# Substitutions in a minibinder against a DUF3168 domain-containing protein

The target is a DUF3168 domain-containing protein from Alphaproteobacteria. Its binding site spans a helix near the N terminus, adjacent strands and surrounding loops, one of them rich in glycine.

Target sequence, possibly one domain of the protein: MTIEGSDIIGALLLEGADLIAVVPADRIRAGRLPEGIPLPALLVRGVSSVARQPLKRNGPVRRTDRVSVTVRADSHRDRKDIISLVRRFCAFRTGQLGGGQNVSVLSAGTGPDVNGPGDSFEKTQDFRVSWDAED

Starting minibinder, 66 residues: SEELLEEALDRFVEEQFRRFLPDLRRRMRREGISPGEQEKIIRRVKENFRAFYRPQFEDQFREEFQ

Co-folded model of the target and the binder:
Amino acid sequence: MTIEGSDIIGALLLEGADLIAVVPADRIRAGRLPEGIPLPALLVRGVSSVARQPLKRNGPVRRTDRVSVTVRADSHRDRKDIISLVRRFCAFRTGQLGGGQNVSVLSAGTGPDVNGPGDSFEKTQDFRVSWDAED
Amino acid sequence: SEELLEEALDRFVEEQFRRFLPDLRRRMRREGISPGEQEKIIRRVKENFRAFYRPQFEDQFREEFQ
């Protein structure tokens, strides 16, 4: 299967020991959060994707994804602390990361404080993830 | 069947983790982590990958049986 920007972000989050201590790996999900998931939890979603074809035939395609990471937590403080951890493990990362080559991760905007299901505390941090795709 | 699901998940996780592992090893070496501790960390992170991807595979499996 071809990796996506959400796979890269997911790998960076799963590596973060301080983050995993607060949000266990089984509460970090792609696509959707199931109803009733224990909090705190993280949802990782691809928002958009663009690819730039190389000038050289058979060269790697440079792909950039916008990826959202949504924190859902039991309190304002947990939301704040967890979004800070998400930024710490993901922002400004470069190199061979999360299964991608020549990865670059940049912050791409932070959403407002909002309420989610059951008056949970949600906040979303977006990232722009670029890498050399080999498909 | 559940055996096919588990095999597909294991294969996918191995491939994804194999692509990630060089980066993880480089960071652990930079931090001075011993080889024995590196192996423990590698095992833990791989288990985290499996937990992360399993729901996606279960959703695909359920959809195919509709």

All structures and effects on binding are computed predictions, not measurements. Each step modifies the best design so far, called the reference, which is replaced only where stated. Substituted positions always belong to the binder.

## Step 1: L to K at position 24, N to D at 48, D to Y at 59

L24 touches target E15, N48 hydrogen-bonds to the backbone of target L14, and D59 forms a salt bridge with target R32. Benchmarked against the reference, the variant ranks lower for predicted binding. It cannot be placed reliably on the target, so the cause is uncertain, although tyrosine cannot keep the salt bridge.

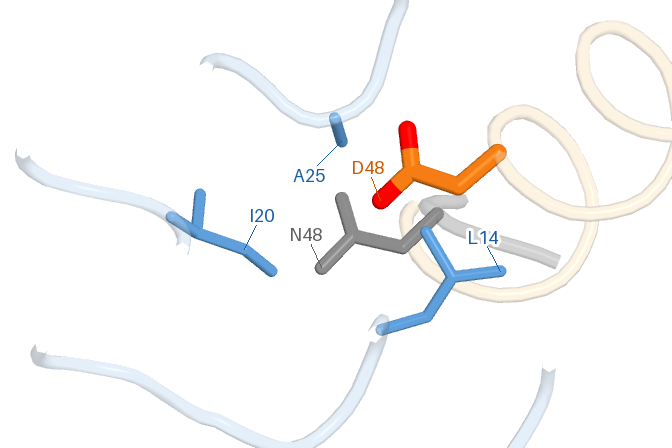
N to D at position 48, with the old side chain gray, the new one orange, and target L14, I20 and A25 blue. Dashes in these pictures mark polar contacts in a single prediction; the description keeps to bonds found in a majority of the models.

## Step 2: A to H at position 51, Y to R at 53

A51 rests against target D26, and Y53 hydrogen-bonds to target D7. When both substitutions enter the reference, predicted binding is weakened. No dependable binding mode emerges, so nothing shows that arginine can take over the contact with the target's aspartate.

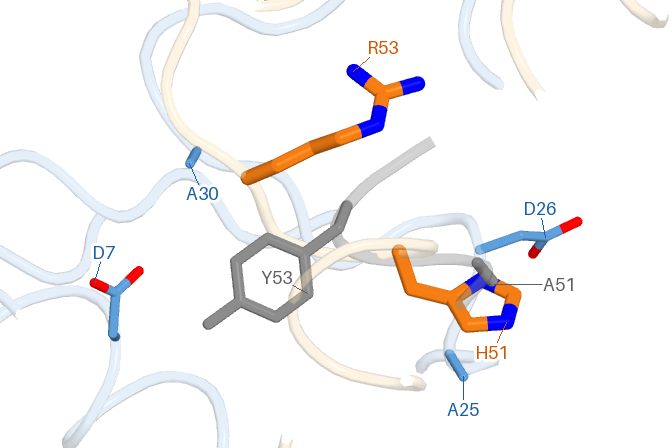
A to H at position 51 and Y to R at 53, with target D7, A25, D26 and A30.

## Step 3: R to H at position 19, F to L at 52

R19 grazes target I3 and G99, while F52 sits among target G10, L14, I28, R29, A30 and V44. Following these substitutions, the complex shows impaired predicted binding, and its geometry is uncertain. Leucine may underfill this largely nonpolar pocket, but its effect is not isolated.

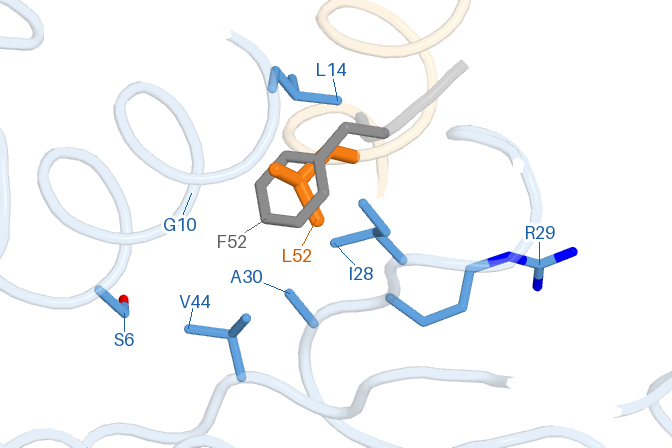
F to L at position 52, with target G10, L14, I28 and V44.

## Step 4: R to Q at position 27, F to I at 49

R27 forms a salt bridge with target E15, and F49 covers target A11 and L14. Against the reference, the variant ranks lower for predicted binding. Its placement is unresolved; losing the charge, the aromatic ring or both could be responsible.

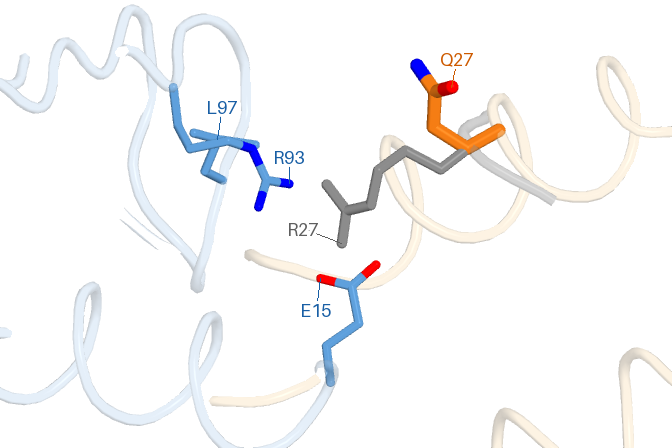
R to Q at position 27, overlaid on the earlier pose, with target E15, R93 and L97.

## Step 5: F to Y at position 20, D to L at 23, F to Q at 52

F20 contacts target A11, E15 and G98, D23 touches target Q96 and L97, and F52 fills the pocket. With these substitutions in the reference, modelled binding is weakened. The new contacts cannot be assigned, though polar groups at positions 20 and 52 may be costly to bury.

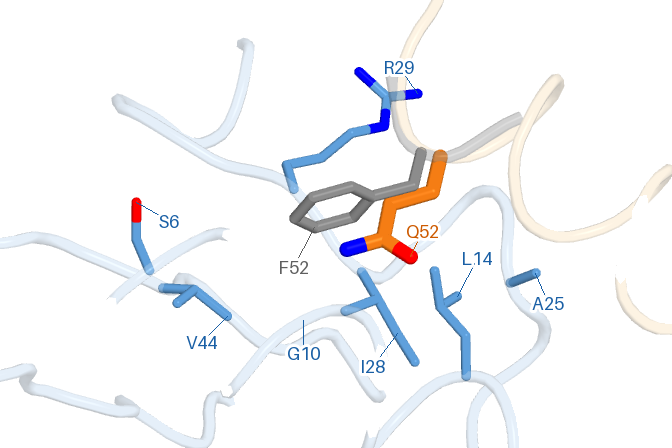
F to Q at position 52, overlaid on the earlier pose, with target G10, L14, I28 and V44.

## Step 6: N to R at position 48

N48 lies against target L14 and A25, hydrogen-bonding to the backbone of the former. Following the substitution, the complex shows greatly improved predicted binding, and the variant becomes the reference.

R48 keeps the same contacts, so these do not explain the gain. Elsewhere, binder R27 gains a hydrogen bond to the backbone of target E15, binder P55 meets target R32, and the backbones of binder Q56 and target A30 pair. Contacts with target D26 and L97 lapse, suggesting that the binder seats itself differently.

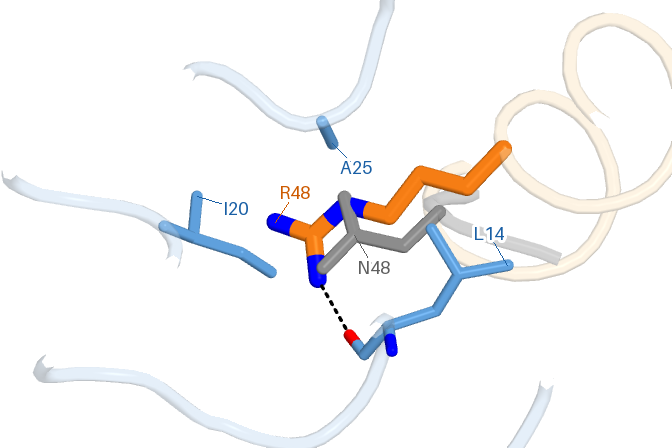
N to R at position 48, with target L14, I20 and A25.

## Step 7: R to E at position 19

R19 now hydrogen-bonds to the backbone of target M1. Benchmarked against the reference, the variant ranks lower for predicted binding. E19 touches target I3 instead, and binder R27 loses its bond to the target backbone. The missing hydrogen bonds may account for the decline.

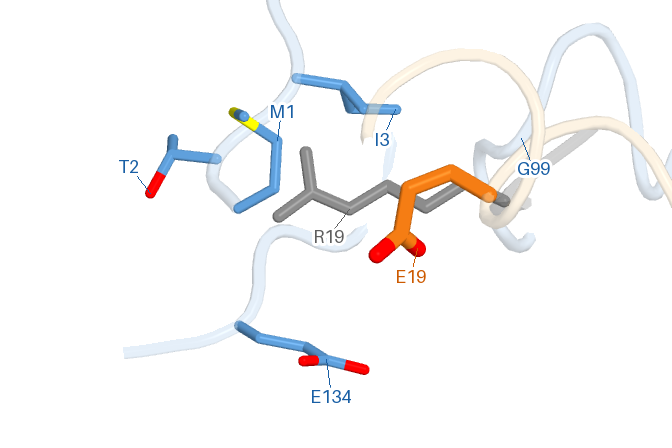
R to E at position 19, with target M1, I3, G99 and E134.

## Step 8: R to S at position 19

The residue replaced is again R19, bonded to target M1. When serine is introduced, predicted binding is greatly weakened. S19 touches target G99 and forms a backbone hydrogen bond with target Q96, but the bonds that binder R27 and Q56 gained in step 6 disappear. Since glutamate costs less, side-chain length may matter more here than charge.

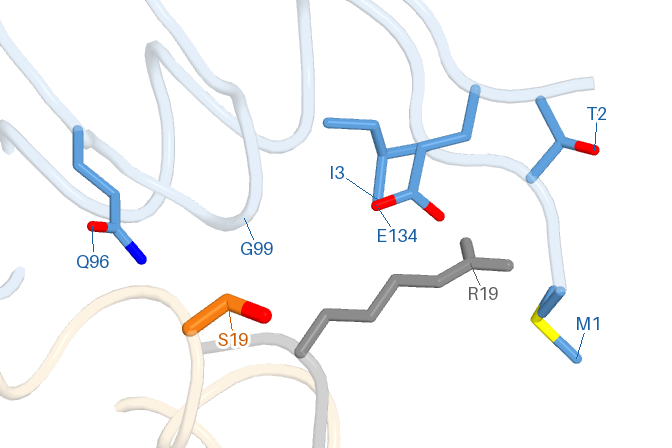
R to S at position 19, with target M1, I3, Q96 and G99.

## Step 9: Q to R at position 16, D to Q at 23

Q16 only brushes target I3 and D7, and D23 hydrogen-bonds to the backbone of target G99. Following both substitutions, the complex shows improved predicted binding, and both are carried forward.

R16 forms a salt bridge with target D7. Q23 lies along target Q96 and L97 and hydrogen-bonds to the backbone of target G98, G99 and G100. Glutamine reaches farther than aspartate and can both donate and accept hydrogen bonds, which probably suits this exposed backbone. Either substitution could supply the gain.

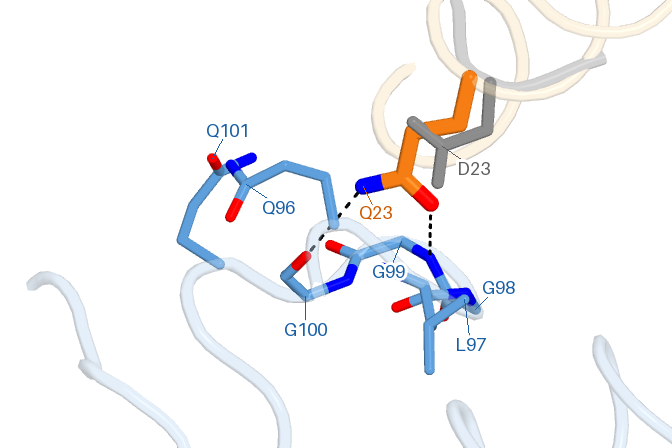
D to Q at position 23, with the target loop from Q96 to Q101.

## Step 10: E to R at position 47, R to N at 48, A to V at 51

E47 has no persistent target contact, R48 bonds to the backbone of target L14, and A51 grazes target R29. Against the reference, the variant ranks about equally for predicted binding. R47 remains unengaged, N48 touches target L14 and A25 without the hydrogen bond, and V51 meets target D26 and R29. The effects may be small or may cancel.

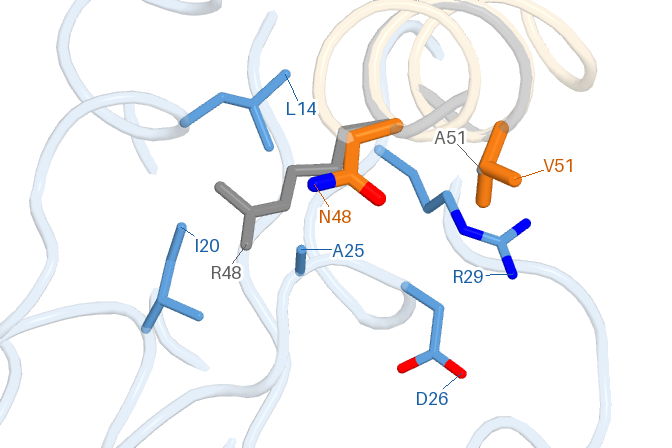
R to N at position 48 and A to V at 51, with target L14, A25, D26 and R29.

## Step 11: R to F at position 19, R to L at 48, Q to R at 56

R19 touches target M1 and I3 and pairs with target E134. R48 contacts target L14 and A25, and Q56 contacts target A30 and G31. When the substitutions are introduced, predicted binding is essentially unchanged.

F19 covers target M1, I3 and G99, while L48 retains only target A25. R56 forms salt bridges with target E4 and D7 and a hydrogen bond with target S6, but binder R16 loses its bridge to target D7. The arginines may compete for one partner.

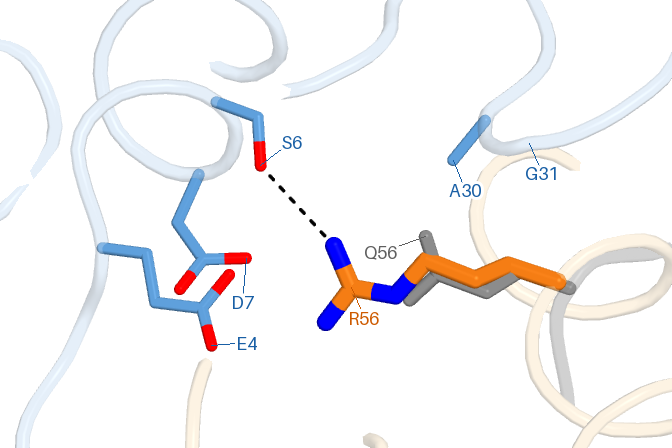
Q to R at position 56, with target E4, S6, D7, A30 and G31.

## Step 12: F to W at position 49

F49 rests on target A11 and L14. Following the substitution, the complex shows essentially unchanged predicted binding. W49 only skims those residues, and binder F20 loses contact with target A11, suggesting that the larger ring is accommodated without adding useful packing.

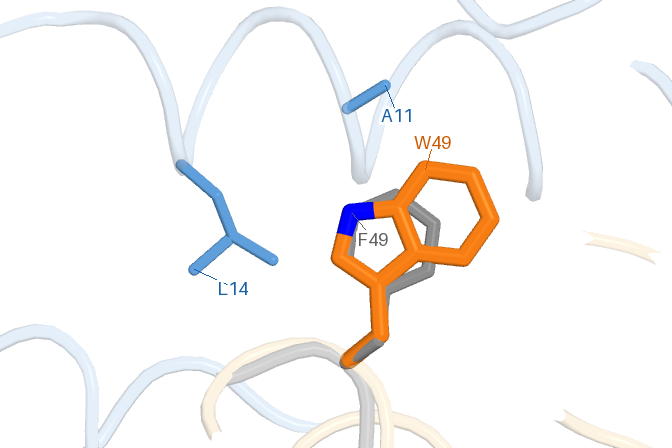
F to W at position 49, with target A11 and L14.

## Step 13: R to L at position 19, V to M at 45, R to N at 48

R19 contacts target M1, I3 and E134, V45 makes no lasting contact, and R48 bonds to the backbone of target L14. Benchmarked against the reference, the variant ranks higher for predicted binding and replaces it.

L19 lies against target M1 and G99, M45 reaches target L14 and E15, and N48 touches target L14 and A25. Methionine plausibly extends coverage of the target helix while leucine preserves bulk at position 19, though neither is tested alone. In this setting both arginines are dispensable.

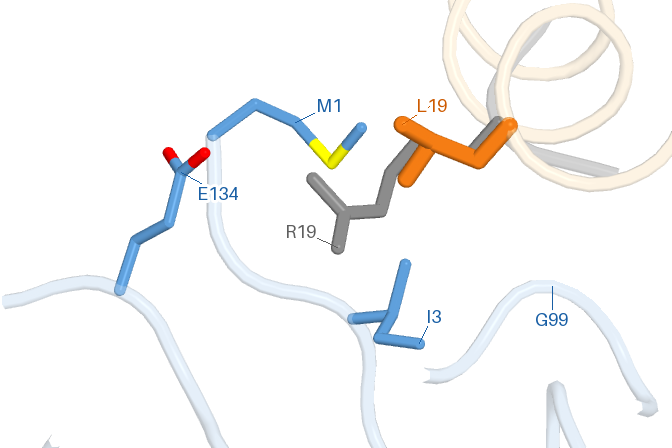
R to L at position 19, with target M1, I3, G99 and E134.

## Step 14: R to M at position 16, M to F at 45, N to A at 48

R16 pairs with target D7, M45 touches target L14 and E15, and N48 touches target L14 and A25. With these substitutions in the reference, modelled binding is weakened. M16 contacts target M1, I3 and D7 without a salt bridge, F45 keeps the methionine's partners, and A48 loses target A25. The added nonpolar contact apparently fails to offset these losses.

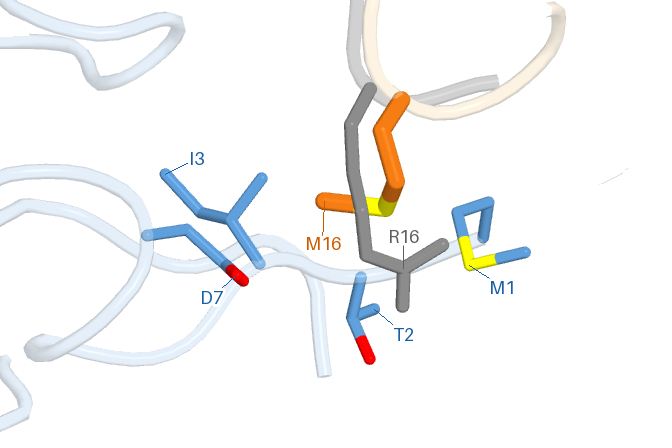
R to M at position 16, with target M1, T2, I3 and D7.

## Step 15: E to R at position 15, Q to M at 23, F to Y at 49

Binder E15 touches target M1, Q23 bonds to the target's glycine-rich loop, and F49 covers target A11 and L14. Following the substitutions, the complex shows impaired predicted binding. R15 and Y49 keep their predecessors' partners. M23 still touches target Q96 and L97 but loses the backbone hydrogen bonds, a likely though unisolated cause.

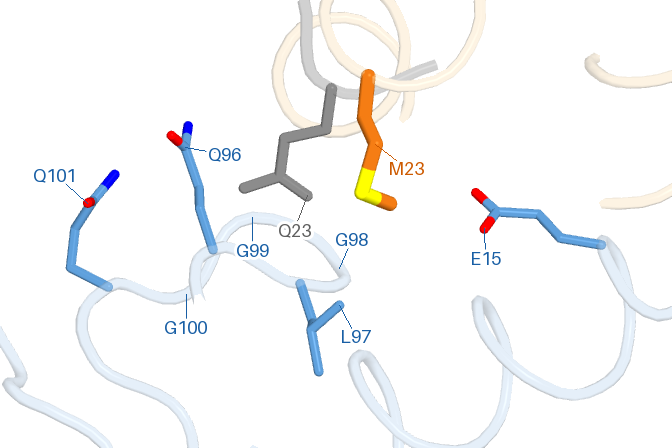
Q to M at position 23, with target E15 and Q96 to Q101.

## Step 16: F to R at position 20, Q to I at 23, F to L at 52

F20 contacts target A11, E15, G98 and G99, Q23 bonds to the target loop, and F52 occupies the pocket. Against the reference, the variant ranks far lower for predicted binding.

R20 forms a salt bridge with target E15 while binder R27 loses its own. I23 touches only target Q96, and L52 no longer reaches target G10 or V44. Exchanging one salt bridge for another probably does little to offset a released loop and an underfilled pocket.

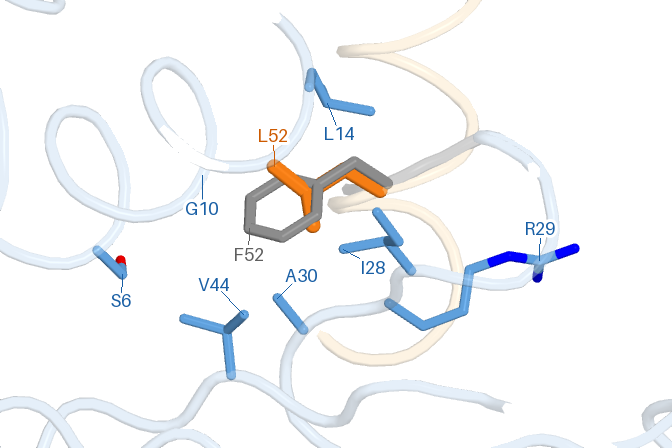
F to L at position 52, with target G10, I28, R29, A30 and V44.

## Step 17: Q to D at position 23, F to W at 52

Q23 bonds to target G98 through G100, and F52 fills the pocket while its backbone pairs with target A30. When both substitutions are introduced, predicted binding is greatly weakened. D23 retains only target Q96. W52 stays in the pocket but loses the backbone bond, and neighbouring binder Y53 no longer rests against target D7. The larger ring may displace the binder helix, although the lost loop bonds could matter as much.

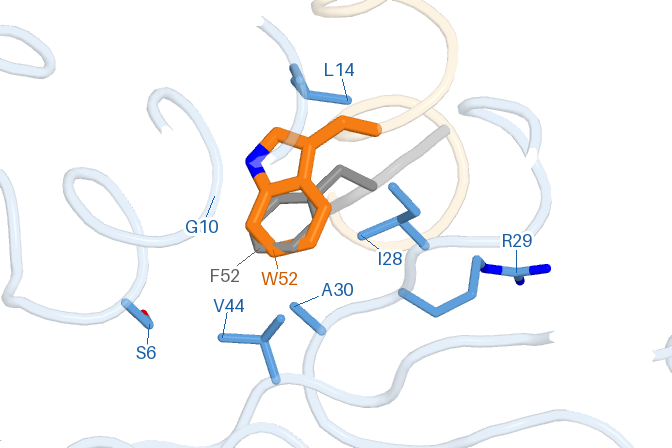
F to W at position 52, with target G10, L14, I28, A30 and V44.

## Step 18: R to D at position 16, F to Y at 20, R to M at 27

R16 and R27 form salt bridges with target D7 and E15, respectively, and F20 lies between the target's helix and glycine-rich loop. Following the substitutions, the complex shows severely impaired predicted binding, with no reliable arrangement. Removing both positive charges and placing an acid near target D7 is a plausible cause; the tyrosine's share is unknown.

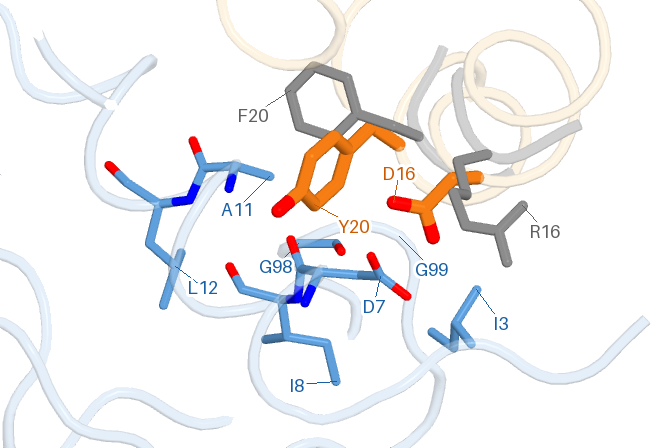
F to Y at position 20 and R to D at 16, overlaid on the earlier pose, with target D7, A11, G98 and G99.

## The resulting design and what the target favors

The best design is that of step 13, which ranks far above the start for predicted binding. It carries Q to R at position 16, R to L at 19, D to Q at 23 and V to M at 45, with position 48 back to asparagine.

Final sequence: SEELLEEALDRFVEERFRLFLPQLRRRMRREGISPGEQEKIIRRMKENFRAFYRPQFEDQFREEFQ

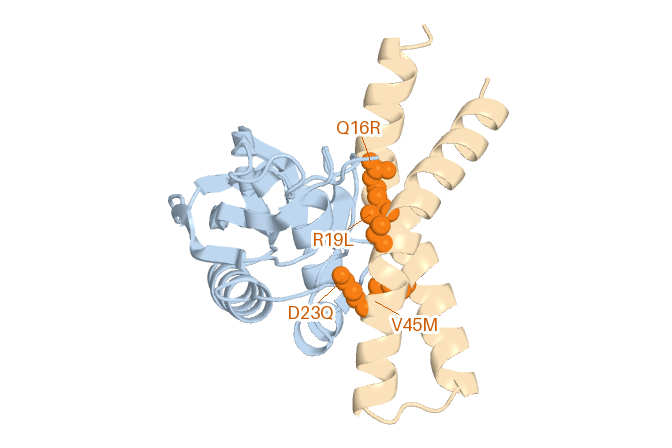
The final complex, with the target pale blue, the binder pale orange and side chains that differ from the start as orange spheres.

On the binder's first helix, the predictions favor arginines at positions 16 and 27 facing target D7 and E15, and glutamine at 23 to hydrogen-bond with the glycine-rich loop. They also favor keeping phenylalanine at 20 and a sizeable side chain, not necessarily charged, at 19.

On the second helix, they favor phenylalanine at 52 in the pocket, with methionine at 45 and an aromatic ring at 49 over target L14. Arginine at 48 helps the starting design, but asparagine serves in the final one. Binder Y53 bonds to target D7, the backbones of binder F52 and Q56 pair with target A30, and binder E58 and D59 complement target R32.

The predictions disfavor serine or glutamate at 19. They also disfavor variants that resize the side chain at 52 or make it polar, replace the amide at 23, or remove the positive charges at 16 and 27, although these lessons rest on combined substitutions.